# Tuning a nanobody against a DUF4625 protein

The target is a DUF4625 domain-containing protein from a Flavobacteriales bacterium, and the sequence used may be only one domain of it.

Target sequence: MKSLKYILVALLLLAFSCKKEEVDPEFRITLKNTTPTNLQEFQENVMVTIEYQHPEGFMGFSDPDYLSLEIHDSRLTNPDFYHLQPLSPPSQTISIQGKINIEIDSPFRFGNGNSETLTYSLRIQDNKSKWSNTVTTPIITVNK

Starting nanobody (VHH): EVQLVESGGGLVQAGGSLRLSCVASGITVETSRLAWYRQPPGNERDWVATIYRSKIAYADSVKGRFTVSRDNAKNTLYLQMNSLEPEDTATYYCWDNENEIWGQGTLVTVSS

Predicted starting complex, target first:
């Protein structure tokens, strides 16, 4: 009875491990630029530039169902997911690096105050379902 | 022109539930930026929730208890209020951000 109980617990832990999100420590992004950081709602989009490096991976797919860009508005409970266009041609095990310009639709105030502040937290996923680290923008002010 | 008409307010005991409706005309609820506000007795209007397309945001005081939804066929915005507390007592208003139009409000009273 005790040994069977421990075997069932171990099997359960392995199942959870197989479903956990994978993070590749060598798949790195860095925040290069965020502009503007002070804007009127609906007037201008926010451009975020990140640099990426991946030692052995191809990132992005032509298939629009592959949602490899995560953007989390700090005011929201849940992140949003987007399709990321291919970053390089499919290649074998060649190190890749480059820049991505991400255009985020103009944020707007959720409340009735004259301004709100937010940050965007971003990460990207490679073609093996492994996530980069997360980067966070400076504080962005959204005005009426 | 643009009109917002709230209904569904009333008296409810603490822990209870209530569903508010906001029927819109002159705008399309599906594509509009709409919000719920509330004004407790003797106080200013407080933001409750905003819905715009796929994005919904809630004030911290109501997260997990209140849910905003739409019925596009009826051009109606809803506020489902659960686990009501006496501090939820207020007149609740629907607001259209683009036209800056308020509804007339509907009174919610939560008794202890």
């Amino acid at each position: 009875m005790k040994s069977l109980k421990y075997i069932l617990v171990a099997l359960l832990l392995l199942a959870f491990s197989c479903k956990k999100e994978e993070v590749d420590p060598e798949f790195r992004i860095t925040l290069k630029n965020t502009t503007p950081t002070n804007l009127q709602e609906f007037q201008e989009n926010v451009m975020v530039t990140i640099e990426y490096q991946h030692p052995e991976g191809f990132m992005g797919f032509s298939d629009p169902d592959y949602l490899s860009l995560e953007i989390h508005d700090s005011r929201l409970t849940n992140p949003d997911f987007y399709h990321l266009q291919p970053l390089s041609p499919p290649s074998q095990t060649i190190s890749i690096q480059g820049k991505i310009n991400i255009e985020i639709d103009s944020p707007f105030r959720f409340g009735n105050g004259n301004s709100e502040t937010l940050t965007y937290s971003l990460r990207i996923q490679d073609n093996k379902s492994k996530w980069s680290n997360t980067v966070t923008t400076p504080i962005i002010t959204v005005n009426k | 022109e643009v009109q917002l008409v709230e209904s569904g307010g009333g008296l409810v005991q603490a822990g209870g539930s209530l569903r508010l409706s906001c029927v819109a005309s002159g705008i399309t609820v599906e594509t509009s930026r709409l919000a719920w506000y509330r004004q407790p007795p003797g106080n200013e209007r407080d933001w409750v929730a905003t819905i715009y397309r796929s994005k919904i945001a809630y004030a911290d005081s109501v997260k997990g208890r209140f849910t905003v939804s739409r019925d596009n066929a009826k051009n109606t915005l809803y506020l489902q209020m659960n686990s009501l507390e006496p501090e939820d007592t207020a007149t609740y208003y629907c607001w259209d951000n683009e036209n800056e139009i308020w509804g007339q409000g509907t009174l919610v009273t939560v008794s202890s």

Numbering runs sequentially along each chain and follows no antibody scheme.

The site consists mostly of loops. The target's stretch from Phe108 to Asn112 is joined by Glu41, Phe42, Arg75, Leu76, Thr77 and Lys144, while Asp80 and Tyr82 lie in strands. Exposed aromatic rings thus sit among charges of both signs.

Every structure here is predicted, and every outcome is computed from those structures, not measured. Each trial makes one replacement in the current lead, which is initially the starting nanobody.

## Trial 1: T50E

T50E, in CDR2, is predicted to be deleterious. The binder's Thr50 packs against the target's Phe110 and hydrogen-bonds to its backbone, whereas the glutamate variant cannot be placed reliably. A longer, charged side chain probably fits poorly beside that ring. Threonine stays.

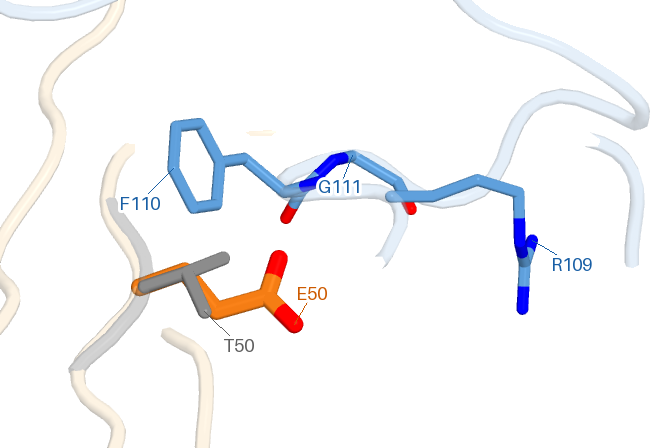
T50E laid onto the lead's pose near Arg109, Phe110 and Gly111, with the old side chain gray, the new one orange and target residues blue. Only one of the repeated predictions is pictured each time, with dashes for its possible hydrogen bonds; the text goes by what most predictions agree on, which may be fewer bonds.

## Trial 2: Y52F

Predicted affinity is higher with Y52F, also in CDR2, and this variant becomes the current lead. Tyr52 rests against the target's Phe108, while phenylalanine reaches both Phe108 and Phe42. The binder's Lys55 also gains packing on Phe108. Removing the hydroxyl may let the ring settle more comfortably into this nonpolar patch.

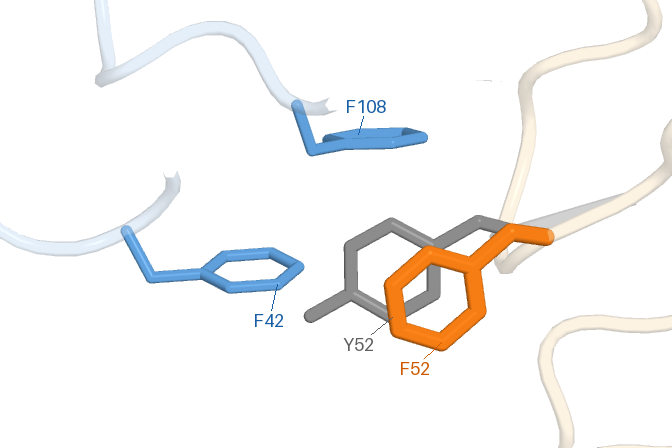
Y52F beside the target's Phe42 and Phe108.

## Trial 3: R33K

The calculation disfavors R33K in CDR1. The binder's Arg33 forms a salt bridge with the target's Glu41, packs on Phe42 and hydrogen-bonds to the backbone of Arg109, despite that residue's like charge. With lysine, the model finds no dependable arrangement. Charge alone seems insufficient, perhaps because arginine's flat guanidinium group can serve several partners at once. Arginine is kept.

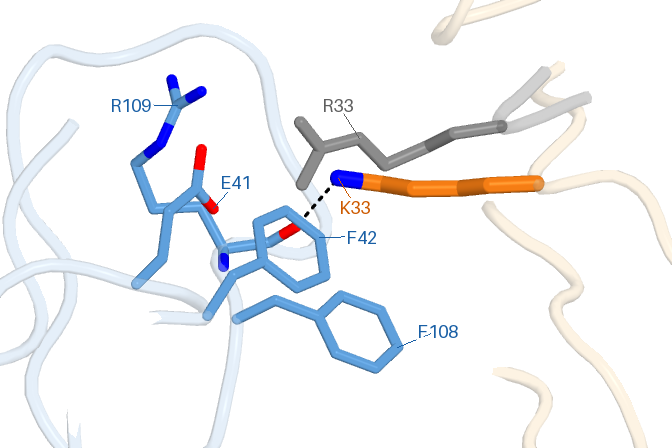
R33K with the target's Glu41, Phe42, Phe108 and Arg109.

## Trial 4: N97Y

N97Y, in CDR3, is expected to hurt. The binder's Asn97 only grazes the target's Arg109 and Asn112, and the tyrosine variant's position on the target is uncertain. The slight original contacts do not explain the loss. The lead is unchanged.

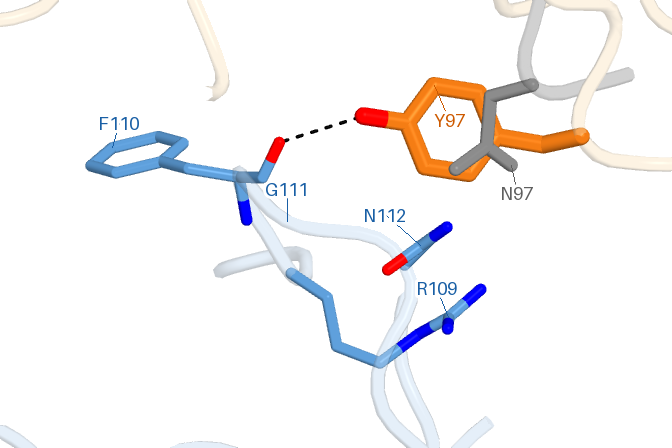
N97Y alongside the target's Arg109, Phe110, Gly111 and Asn112.

## Trial 5: T50S

Back in CDR2, T50S is predicted to be very harmful and is dropped. Serine retains a hydroxyl that could in principle bond to the target's Phe110 backbone, yet no trustworthy complex emerges. Threonine's methyl group probably supplies packing or holds the hydroxyl in place. Together with the glutamate result, this suggests a need for threonine's particular shape.

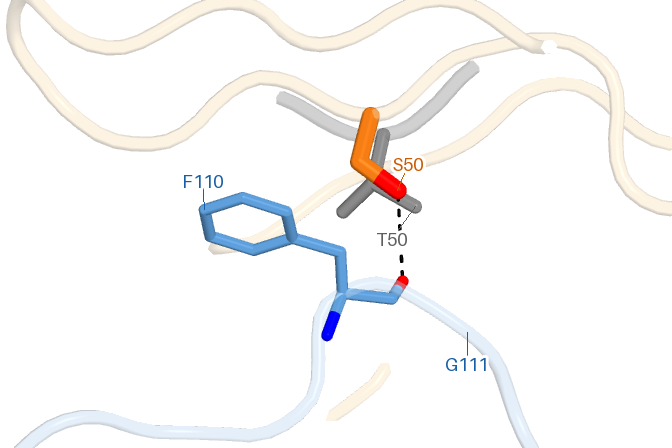
T50S next to the target's Phe110 and Gly111.

## Trial 6: E100R

E100R, in CDR3, lowers predicted affinity sharply. The binder's Glu100 makes a salt bridge with the target's Lys144, and the arginine variant has no reliable placement. Reversing the charge would plausibly turn attraction into repulsion. Glutamate remains.

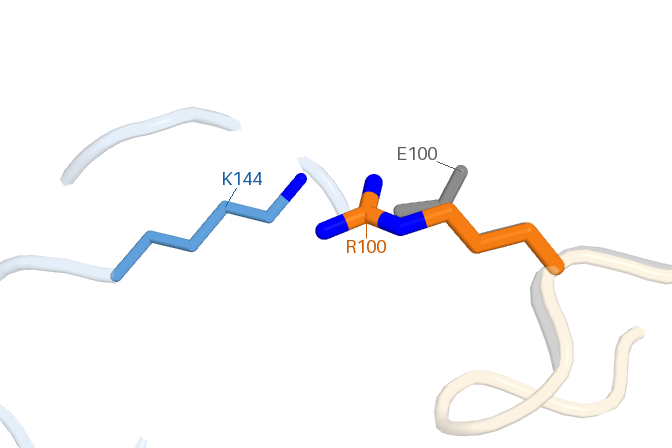
E100R laid onto the lead's pose near the target's Lys144.

## Trial 7: Y58A

Y58A, in CDR2, is predicted to be beneficial and joins the current lead. Tyr58 has no lasting contact with the target, and alanine merely brushes the target's Arg75. Meanwhile, the binder's framework residue Trp47 loses its packing on Phe110 and Gly111. These contacts do not account for the gain, though removing a bulky ring might let the nanobody sit differently.

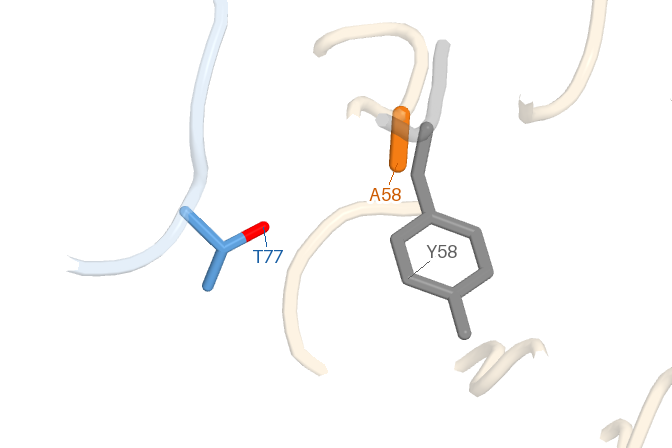
Y58A with the target's Thr77.

## Trial 8: A57Y

The calculation strongly disfavors A57Y in CDR2. The binder's Ala57 lies against the target's Phe110, but with tyrosine the complex cannot be modelled with confidence. There may be room for little more than a methyl group here. Alanine is retained.

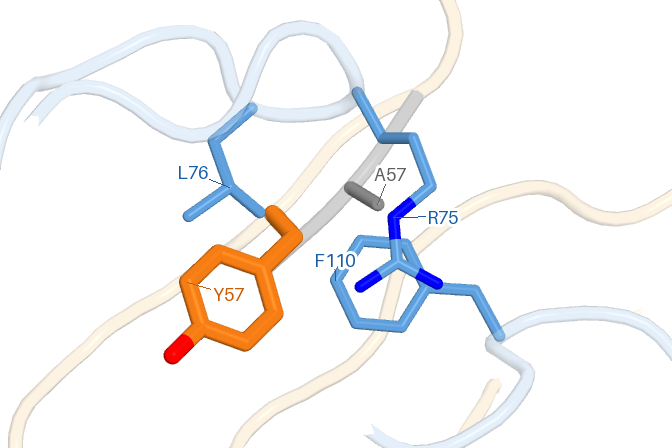
A57Y among the target's Arg75, Leu76 and Phe110.

## Trial 9: A57R

A57R is expected to hurt badly and is also set aside. In place of alanine's compact packing on the target's Phe110, arginine leaves the binding arrangement unresolved. Since an aromatic and a flexible, charged side chain both fare poorly, size is the simplest shared explanation.

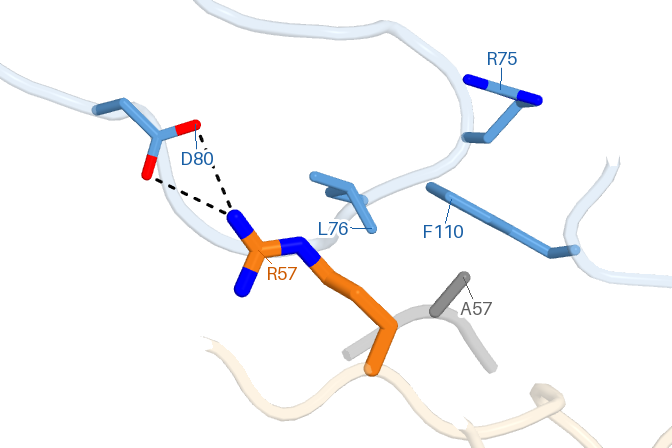
A57R among the target's Arg75, Leu76, Asp80 and Phe110.

## Trial 10: R53E

Predicted affinity is lower with R53E in CDR2, so the lead stands. The binder's Arg53 lightly touches the target's Phe42 and Phe108, while glutamate makes no persistent contact. Arginine may contribute something at the edge of this aromatic patch, but such faint contacts leave the cause uncertain.

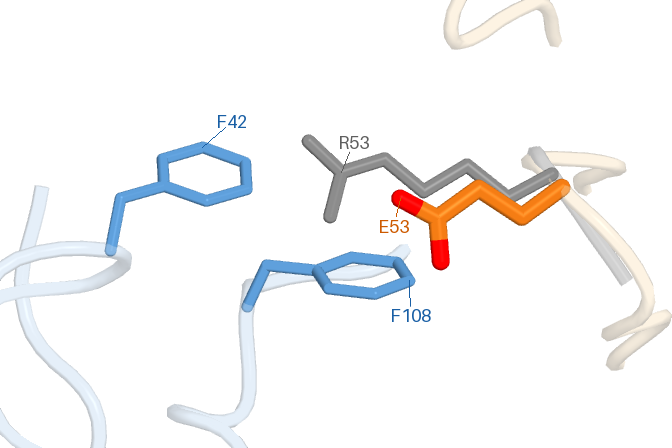
R53E with the target's Phe42 and Phe108.

## Trial 11: N97F

N97F, in CDR3, is favored by the calculation and becomes the current lead. In the preceding lead, Asn97 hydrogen-bonds to the backbone of the target's Gly111. Phenylalanine trades that bond for packing across Phe110, Gly111 and Asn112, and the binder's Trp47 gains packing and a backbone hydrogen bond with Phe110.

A nonpolar ring appears to cover this loop well. Tyrosine's earlier predicted penalty could reflect its hydroxyl, but that trial preceded Y58A, so the comparison does not isolate it.

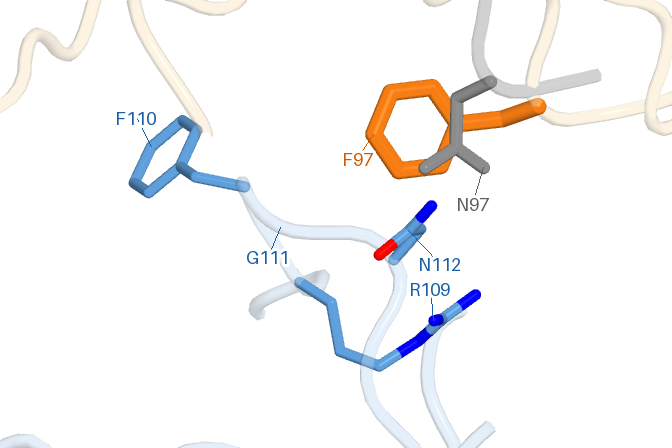
N97F alongside the target's Arg109, Phe110, Gly111 and Asn112.

## Trial 12: T31D

T31D, in CDR1, is predicted to be neutral. Neither threonine nor aspartate engages the target consistently, so the added charge presumably faces solvent. The lead keeps Thr31.

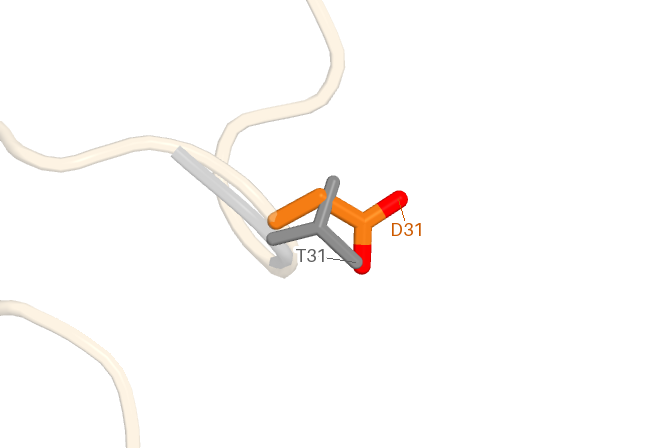
T31D, with no target residue close enough to draw.

## Trial 13: E98D

In CDR3, E98D is predicted to be harmless but brings no advantage, and it is not carried forward. The side chain shortens while keeping its charge, and neither version holds a contact with the target. Unlike the binder's nearby Glu100, this acid has no apparent partner there.

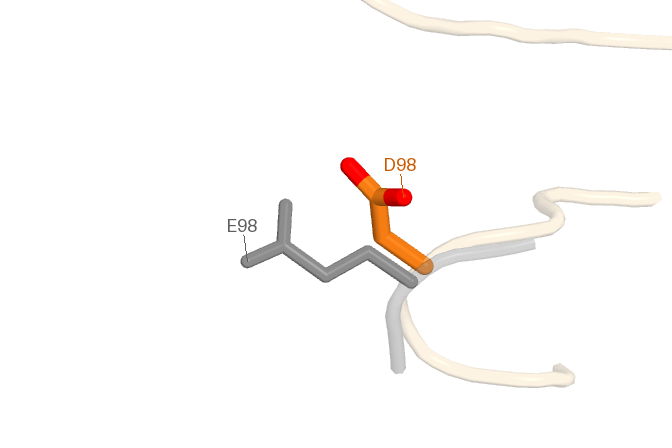
E98D, with no target residue near enough to show.

## Trial 14: F52L

Predicted affinity falls steeply with F52L in CDR2. Leucine still packs on the target's Phe42 and Phe108, and the binder's Asp60 gains a hydrogen bond to the target's Thr77. However, the binder's Phe97 loses its packing on Asn112. A branched side chain may support the aromatic patch less well than a flat ring and shift the wider fit. Phenylalanine stays.

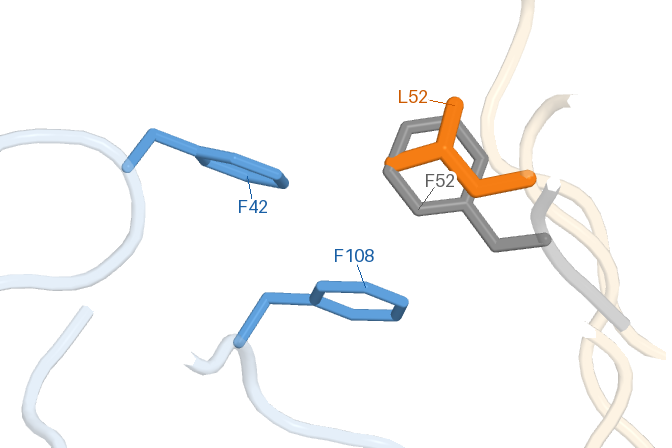
F52L beside the target's Phe42 and Phe108.

## Trial 15: F52H

F52H is predicted to be strongly deleterious and is not adopted. Where phenylalanine packs on the target's Phe42 and Phe108, histidine's smaller, polar ring yields no convincing complex. Taken with tyrosine and leucine, this suggests that the position needs a ring that is also nonpolar.

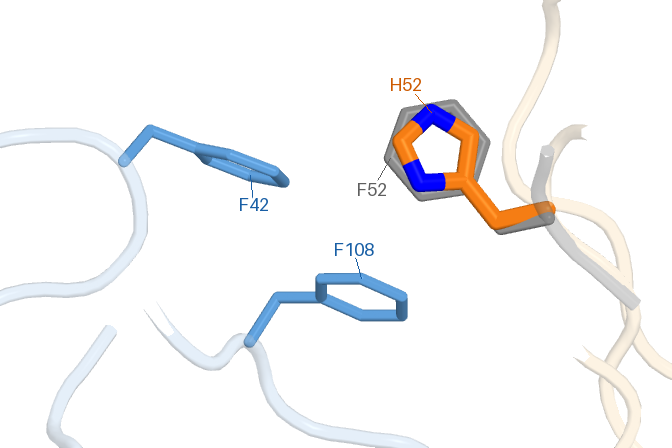
F52H laid onto the lead's pose beside the target's Phe42 and Phe108.

## Trial 16: I56V

I56V, in CDR2, leaves predicted affinity about the same. Isoleucine and valine both just skim the target's Leu76, so the extra carbon probably contributes little. The lead retains isoleucine.

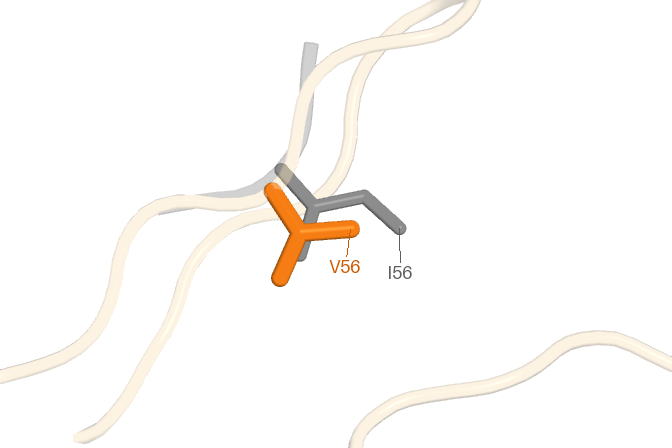
I56V, with no target residue within drawing range.

## Trial 17: R53I

R53I, in CDR2, is expected to hurt considerably, and arginine is kept. Isoleucine loses Arg53's light touch on the target's Phe42 and Phe108, and the binder's Phe97 no longer packs on Asn112. An uncharged replacement thus fares poorly, as the acidic one did. Arginine's reach or its influence on loop shape may matter, but the contacts do not explain so large a drop.

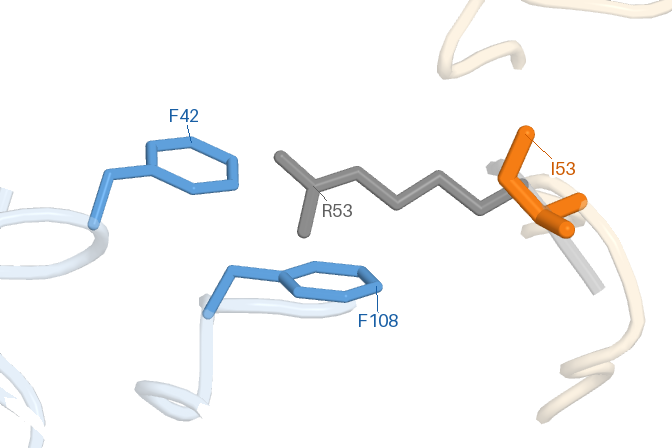
R53I with the target's Phe42 and Phe108.

## The resulting design

The best design overall carries Y52F, Y58A and N97F. Its predicted affinity is far higher than that of the starting nanobody, although the modelled interface is only moderately confident.

Final sequence: EVQLVESGGGLVQAGGSLRLSCVASGITVETSRLAWYRQPPGNERDWVATIFRSKIAAADSVKGRFTVSRDNAKNTLYLQMNSLEPEDTATYYCWDFENEIWGQGTLVTVSS

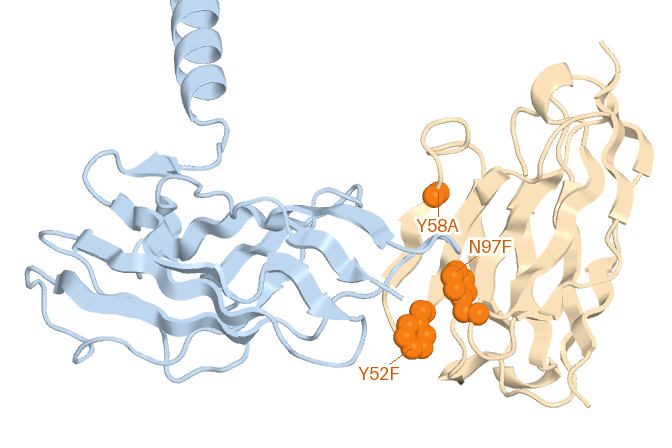
The whole final complex, with the target pale blue, the binder pale orange and side chains that differ from the start as orange spheres.

## What this target wants from a binder

The predictions favor close, nonpolar cover for the target's exposed rings and loop. On the binder, that means phenylalanine at 52 against Phe42 and Phe108, and phenylalanine at 97 across Phe110, Gly111 and Asn112. Around the target's Phe110, they favor threonine at 50, which combines packing with a backbone hydrogen bond, and a small alanine at 57.

Charged residues complete the modelled interface. The calculation prefers the binder's Arg33 opposite Glu41 and its Glu100 opposite Lys144. The binder's Lys55 pairs with Asp80, its Trp47 meets Phe110, and its Tyr37 and Trp95 meet Asn112, though these positions were never varied. Alanine at 58 and arginine at 53 are favored for reasons the contacts leave unclear.

The predictions argue against bulk at binder position 57, serine or glutamate at 50, lysine at 33, charge reversal at 100, and glutamate or isoleucine at 53. They also disfavor leucine or histidine at 52, and tyrosine at 52 or 97 in the backgrounds tried. Positions 31, 56 and 98 tolerate the replacements tested, with no predicted gain.